Client: The target is the bacterial toxin RelE: MSSAPTDPYELRITPEGLRHLNRLPAKIRYAALATLHGPIRENPHRLGKALVGELAGLFSARRGDYRIIYSIDDTAKIVIVHRIQHRASVYRRR
The starting minibinder is: HMTKPEKIQALLDGFLGTLQRNMREVIRSKRAAKSKEPPLLYFSSRDLQALDRAIQAVQAEPQ

Folding the sequences together gives this model.
């Protein structure tokens, strides 16, 4: 039982996360979807780092010009995508 | 007439458009039910696998 294979996680997304995904430049959207399909589903604990403080319970995976903020339910094998943030738009420098 | 990047863009646009429509229905359903829970859109594993296979097939095409 505890040695069960690592089935991929199921994905869910919040309204805010979907709005972020739709606002990404096309190149970044493709990269974000590839990350959602592959690494985040296969091993969400390895992909990102656990956040602390007000963001406790969330993870952040940095992928060059963007990051994905998500939570993990290991019992249900679900990853919930909360935000997808392009670095330039987050920091107002661009 | 379509290049590989154009084919992949069309696949992504179609997938995202469907997700947007489905999210609007989830939100509408939650409001009609007066639910206090935040709406979450399920990403179908089958749909994600189909999108991935379609993208991989385009990437595998000759130039």
């Amino acid at each position: 039982m505890s040695s069960a294979p690592t089935d991929p996680y199921e994905l869910r997304i919040t309204p805010e996360g979907l709005r972020h995904l739709n606002r990404l430049p096309a190149k970044i959207r493709y990269a974000a979807l590839a990350t959602l399909h592959g690494p985040i589903r296969e091993n969400p604990h390895r992909l990102g780092k656990a956040l602390v403080g007000e963001l406790a319970g969330l993870f952040s995976a940095r992928r060059g010009d963007y990051r994905i903020i998500y939570s993990i339910d290991d019992t249900a094998k679900i990853v919930i995508v909360h935000r997808i943030q392009h670095r330039a738009s987050v920091y107002r420098r661009r | 007439h379509m290049t590989k990047p154009e084919k992949i863009q069309a696949l992504l646009d179609g997938f995202l458009g469907t997700l947007q429509r489905n999210m609007r229905e989830v939100i509408r359903s939650k409001r009609a039910a007066k639910s206090k829970e935040p709406p979450l859109l399920y990403f179908s594993s089958r749909d994600l696998q189909a999108l991935d296979r379609a993208i991989q097939a385009v990437q595998a095409e000759p130039q």

Consultant: Nothing here comes from an assay; all structures and effects on binding are a model's predictions.

Client: What do the binder edits Leu12→Ile and Leu41→Tyr do together?

Consultant: Predicted binding is reduced. In the parent sequence, meaning the best design so far, Leu12 on the first helix rests against target Tyr30, while Leu41 in the loop touches target Ile13 and forms a backbone hydrogen bond with it. The mutant cannot be placed reliably on RelE, so its contacts are unknown.

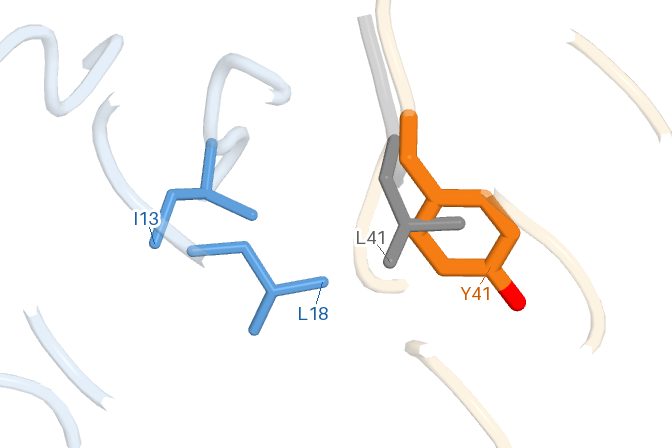
Binder Leu41→Tyr near target Ile13 and Leu18, with the old side chain gray, the new one orange and target residues blue. In every panel, a dashed line is a polar contact in that particular model; some don't hold up in repeat predictions, and the text doesn't count them.

Client: How about Leu16→Asn with Ile27→Asp, both on the first helix?

Consultant: This mutant underperforms in silico. Leu16 lies against target Leu21 and Arg29, whereas Ile27 only grazes target Pro15. No dependable complex emerges, but trading two hydrophobic side chains for polar ones plausibly costs nonpolar contact.

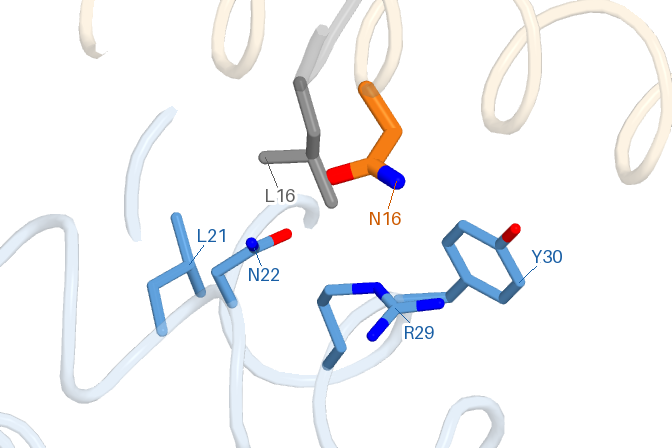
Binder Leu16→Asn with target Leu21, Asn22, Arg29 and Tyr30.

Client: And Pro39→Phe alone, in the loop?

Consultant: Predicted binding is weaker. Pro39 sits against target Pro15, and with phenylalanine the binder's placement becomes uncertain. Proline restricts the backbone, so the edit may loosen the loop, or the larger ring may not fit.

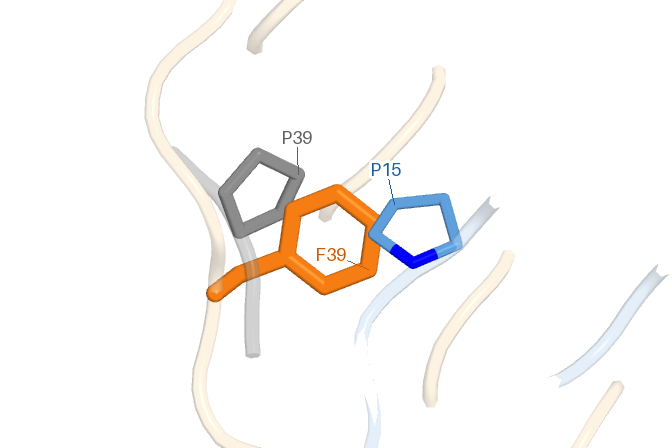
Binder Pro39→Phe, laid onto the parent sequence's pose, beside target Pro15.

Client: What happens with Met23→Arg and Leu41→Asp?

Consultant: The pair reduces predicted binding. Met23 reaches from the first helix to target Ile13, Thr14, Pro15 and Leu18, and Leu41 also meets that Ile13. Charges are probably unwelcome on this largely nonpolar patch, though there is no trustworthy mutant structure to show it.

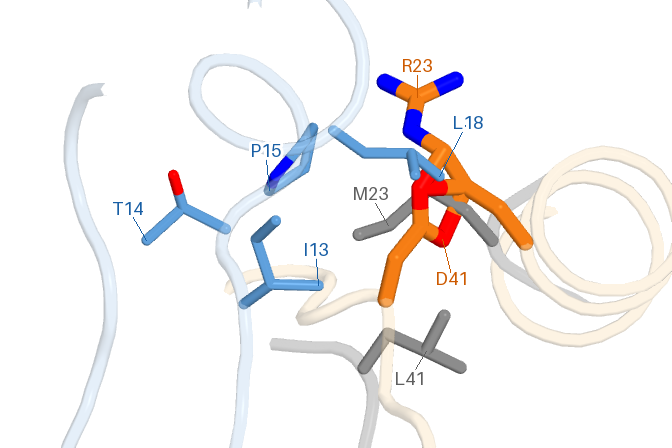
Binder Met23→Arg and Leu41→Asp with target Ile13, Thr14, Pro15 and Leu18.

Client: What about Phe15→Lys plus Leu40→Arg?

Consultant: It underperforms the parent sequence in silico. Phe15 on the first helix contacts target Leu33, and Leu40 in the loop contacts target Thr14 and Ile80. The new arrangement is unresolved. Either charge could be costly beside those hydrophobic side chains, and the two effects cannot be separated.

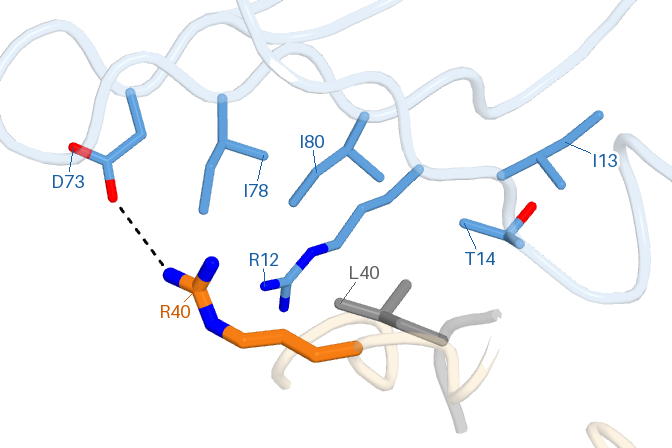
Binder Leu40→Arg with target residues including Arg12, Thr14 and Ile80.

Client: How do Leu41→Ile and Leu48→Ile fare?

Consultant: Binding is predicted to be weaker. Leu41 pairs its backbone with target Ile13, while Leu48 on the second helix only brushes target Leu11, His37 and Arg41. The mutant has no reliable placement. Isoleucine stays hydrophobic but branches closer to the backbone, so shape may matter at one or both sites.

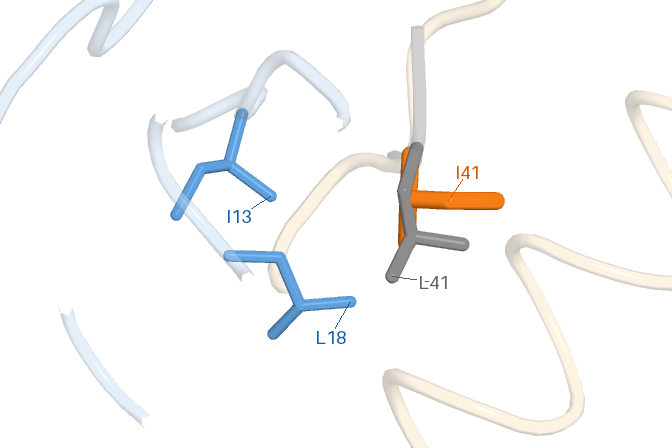
Binder Leu41→Ile beside target Ile13 and Leu18.

Client: Suppose Met23→Arg comes with Ser45→Val?

Consultant: Predicted binding is reduced here too, and the parent sequence is still the starting one. Ser45 on the second helix scarcely reaches target Arg41, and the mutant's contacts are uncertain. Both mutants with Arg23 underperform, which suggests that the patch around target Ile13 and Leu18 prefers methionine, although neither isolates that edit.

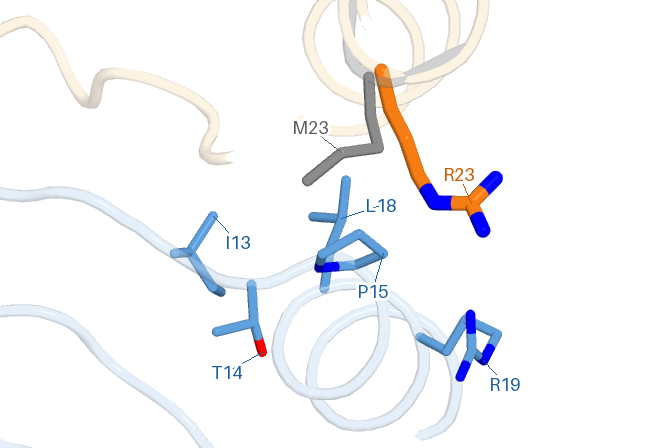
Binder Met23→Arg with target Ile13, Thr14, Pro15, Leu18 and Arg19.

Client: What comes of Tyr42→Val with Gln49→Ser?

Consultant: Predicted binding is improved, and both edits enter the parent sequence. In the loop, Tyr42 contacts target Glu10, whereas Val42 meets both Glu10 and Arg12 on that target strand. On the second helix, Gln49 hardly reaches target His37, but Ser49 hydrogen-bonds to it. Valine favors an extended backbone, which may suit a loop running along a strand, and the short serine may position its hydroxyl well. Either edit could supply the gain.

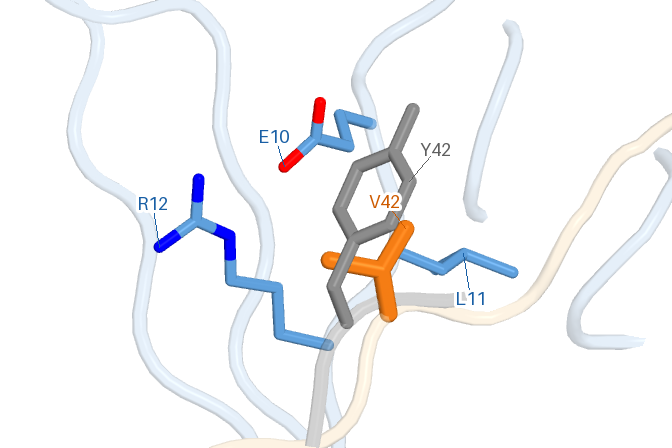
Binder Tyr42→Val with target Glu10, Leu11 and Arg12.

Client: And Phe43→Ile on its own, in the loop?

Consultant: Predicted binding is much stronger, and the edit is carried forward. Phe43 touches target Leu11, Ile13, Leu33 and Leu36, and makes a backbone hydrogen bond with that Leu11. Ile43 keeps the bond but nestles only against target Ile13, so the contacts alone do not explain the gain. Perhaps a smaller, strand-favoring side chain lets the loop settle more comfortably against the target.

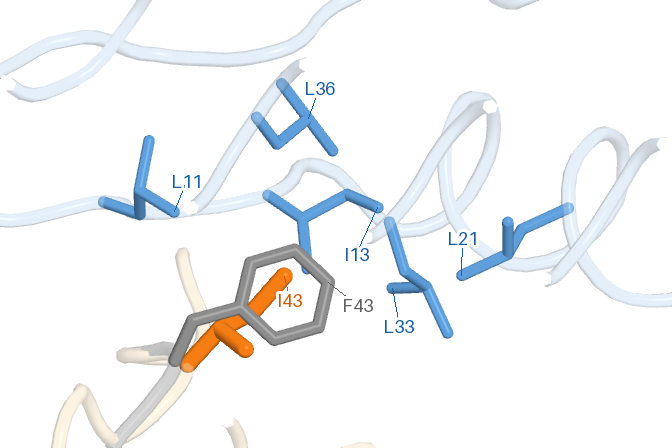
Binder Phe43→Ile with target Leu11, Ile13, Leu21, Leu33 and Leu36.

Client: What do Leu16→Val and Asp52→Met do?

Consultant: This mutant outperforms in silico and becomes the parent sequence. Val16 keeps leucine's contacts with target Leu21 and Asn22 but loses target Arg29. On the second helix, Asp52 hydrogen-bonds to target Tyr30, while Met52 instead lies across target Tyr30, Leu33, Ala34 and His37. Binder Gln20 also loses its hydrogen bond to target Asn22. A flexible hydrophobic chain covering that helix face may outweigh the lost bonds, but the credit belongs to the pair.

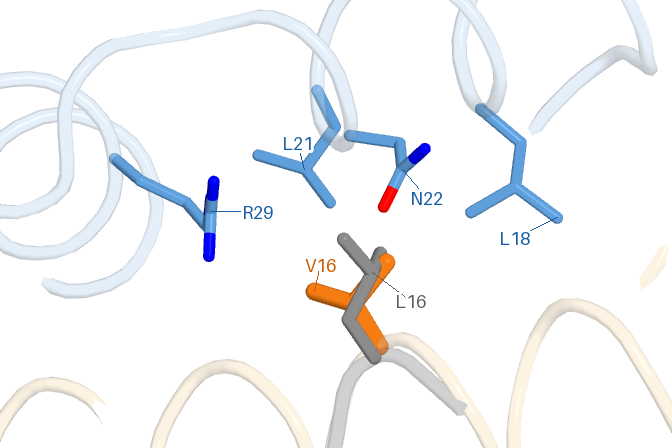
Binder Leu16→Val with target Leu18, Leu21, Asn22 and Arg29.

Client: How about Gln9→Glu with Leu41→Val?

Consultant: Predicted binding is essentially unchanged, so neither is kept. On the first helix, Gln9 skims target Ala26 and Arg29, and Glu9 sits more firmly against that alanine. Val41 retains the backbone bond to target Ile13, but both it and binder Met23 lose their packing against that residue. The gains and losses may cancel, or each may matter little.

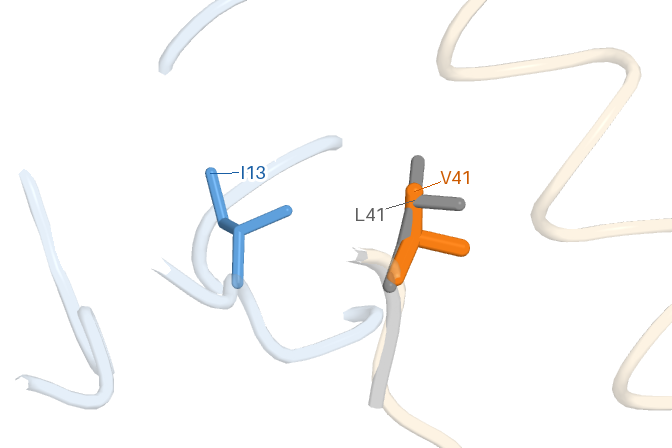
Binder Leu41→Val beside target Ile13.

Client: And Gln9→Lys with Gln56→Arg?

Consultant: The mutant is about level with the parent sequence in silico and is set aside. Lys9 also settles against target Ala26, while position 56 on the second helix has no lasting target contact as either glutamine or arginine. Mutants with opposite charges at binder position 9 fare alike, suggesting that charge matters little there.

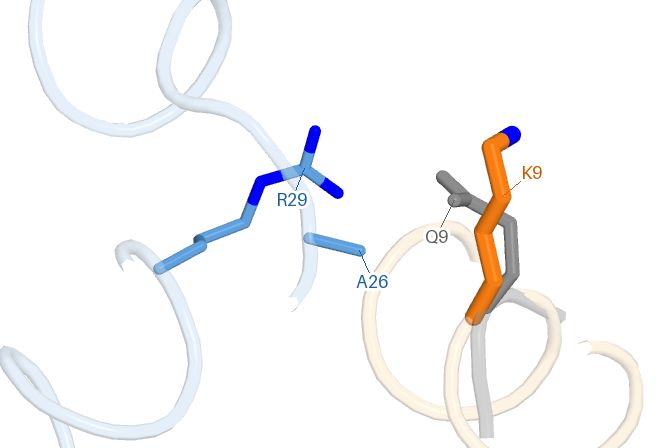
Binder Gln9→Lys near target Ala26 and Arg29.

Client: What is the result of Gln20→Phe and Leu41→Met?

Consultant: Predicted binding is reduced, so the parent sequence stays. Phe20 on the first helix touches target Leu18 and Asn22, just as glutamine does, and Met41 preserves both the backbone bond and the packing with target Ile13. These contacts do not account for the drop, and neither edit can be singled out.

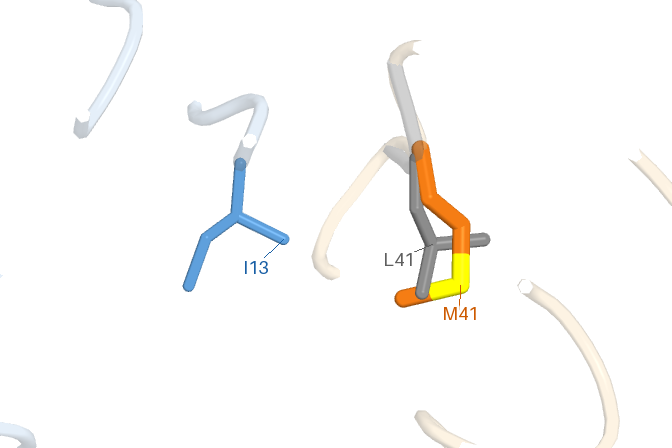
Binder Leu41→Met beside target Ile13.

Client: What does Gln9→Asn do alone?

Consultant: It makes no appreciable difference to predicted binding and is not retained. The shorter amide still grazes target Ala26 and no longer reaches target Arg29. That fits a position at the rim of the interface that contributes little.

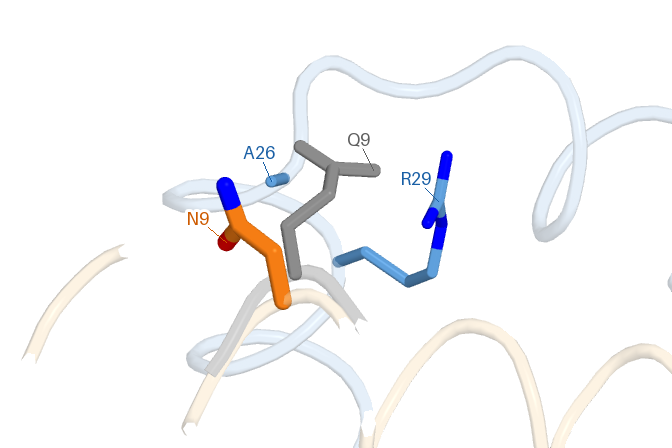
Binder Gln9→Asn near target Ala26 and Arg29.

Client: How does Asp13→Val fare with Leu40→Gln?

Consultant: Predicted binding stays about the same, and the parent sequence stands. Asp13 on the first helix forms a salt bridge with target Arg29, which Val13 merely brushes. Leu40 contacts target Arg12, Thr14 and Ile80; Gln40 loses the threonine, keeps the others and adds a hydrogen bond to the arginine. The new bond may offset the lost bridge, or neither may weigh much.

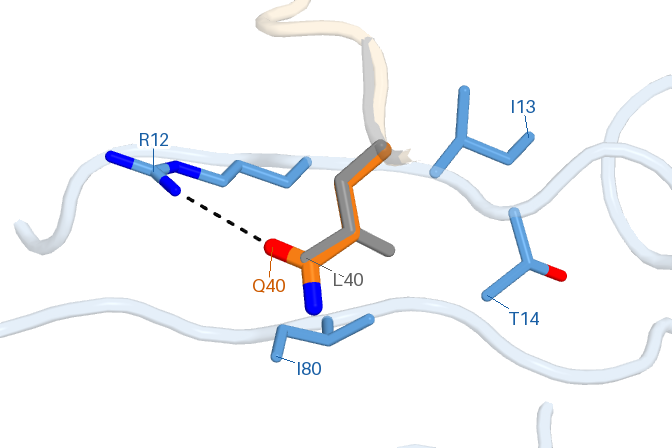
Binder Leu40→Gln with target Arg12, Ile13, Thr14 and Ile80.

Client: And Asp13→Leu with Gln20→Asn?

Consultant: In silico it roughly matches the parent sequence, and the edits are not adopted. Leu13 gives up the salt bridge for a glancing contact with target Arg29. Where Gln20 lies against target Leu18 and Asn22, Asn20 hydrogen-bonds to the latter, while binder Ser49 loses its bond to target His37. These polar contacts appear dispensable or exchangeable.

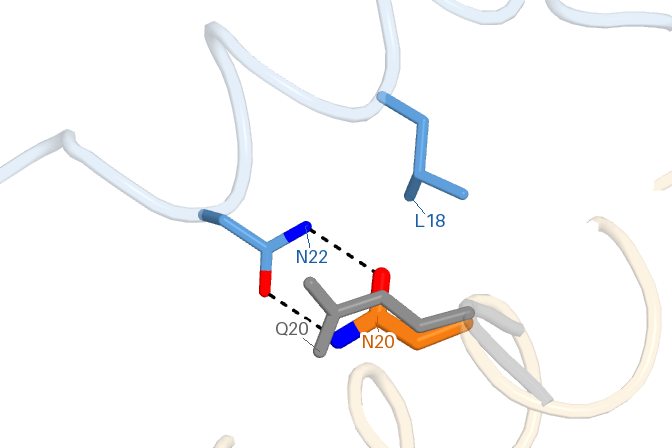
Binder Gln20→Asn with target Leu18 and Asn22.

Client: Which design comes out best overall?

Consultant: The one carrying Leu16→Val, Tyr42→Val, Phe43→Ile, Gln49→Ser and Asp52→Met. Its predicted binding is far stronger than that of the starting design, and its interface is modelled with confidence. Its sequence is: HMTKPEKIQALLDGFVGTLQRNMREVIRSKRAAKSKEPPLLVISSRDLSALMRAIQAVQAEPQ

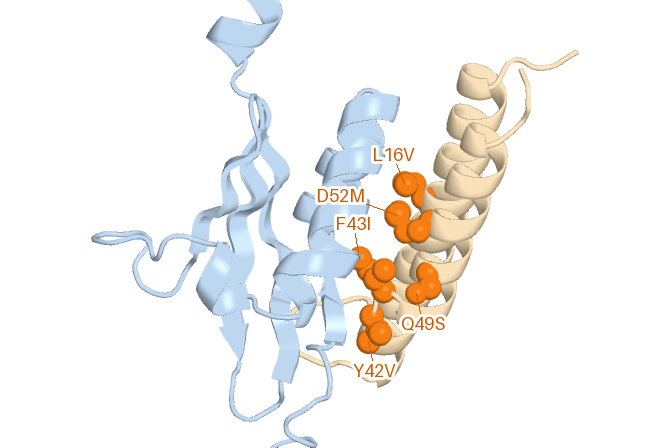
The whole final complex, with the target pale blue, the binder pale orange and the side chains that differ from the start as orange spheres.

Client: So what does RelE want from a binder?

Consultant: The predictions favor a loop that pairs with the target's strand, supported by two helices with mostly hydrophobic contacts. Binder Leu41 and Ile43 make backbone hydrogen bonds with target Ile13 and Leu11, respectively. Isoleucine over phenylalanine at 43 is the clearest preference, being both large and isolated. Proline is favored over phenylalanine at 39, and valine at 42 is favored together with serine at 49, which hydrogen-bonds to target His37.

On the binder's first helix, nonpolar Leu12, Phe15, Val16, Leu19 and Met23 cover a target surface that includes Ile13, Leu18, Leu21, Tyr30 and Leu33. On its second, Leu48, Met52 and Ile55 cover the target helix from Tyr30 to His37, with methionine at 52 favored alongside valine at 16. Binder Leu19 and Ile55 are never varied, so their role is inferred from contacts alone.

Binder position 9 tolerates several polar side chains, and mutants lacking the Asp13 salt bridge hold their predicted binding. The predictions argue against charged or polar replacements at binder positions 15, 16, 23 and 41, and against arginine at 40, where glutamine is tolerated, though all that evidence comes from paired edits. Leucine is the safest choice at 41: the valine mutant holds level, while those with tyrosine, aspartate, isoleucine or methionine underperform in silico, each with a second edit that may be responsible.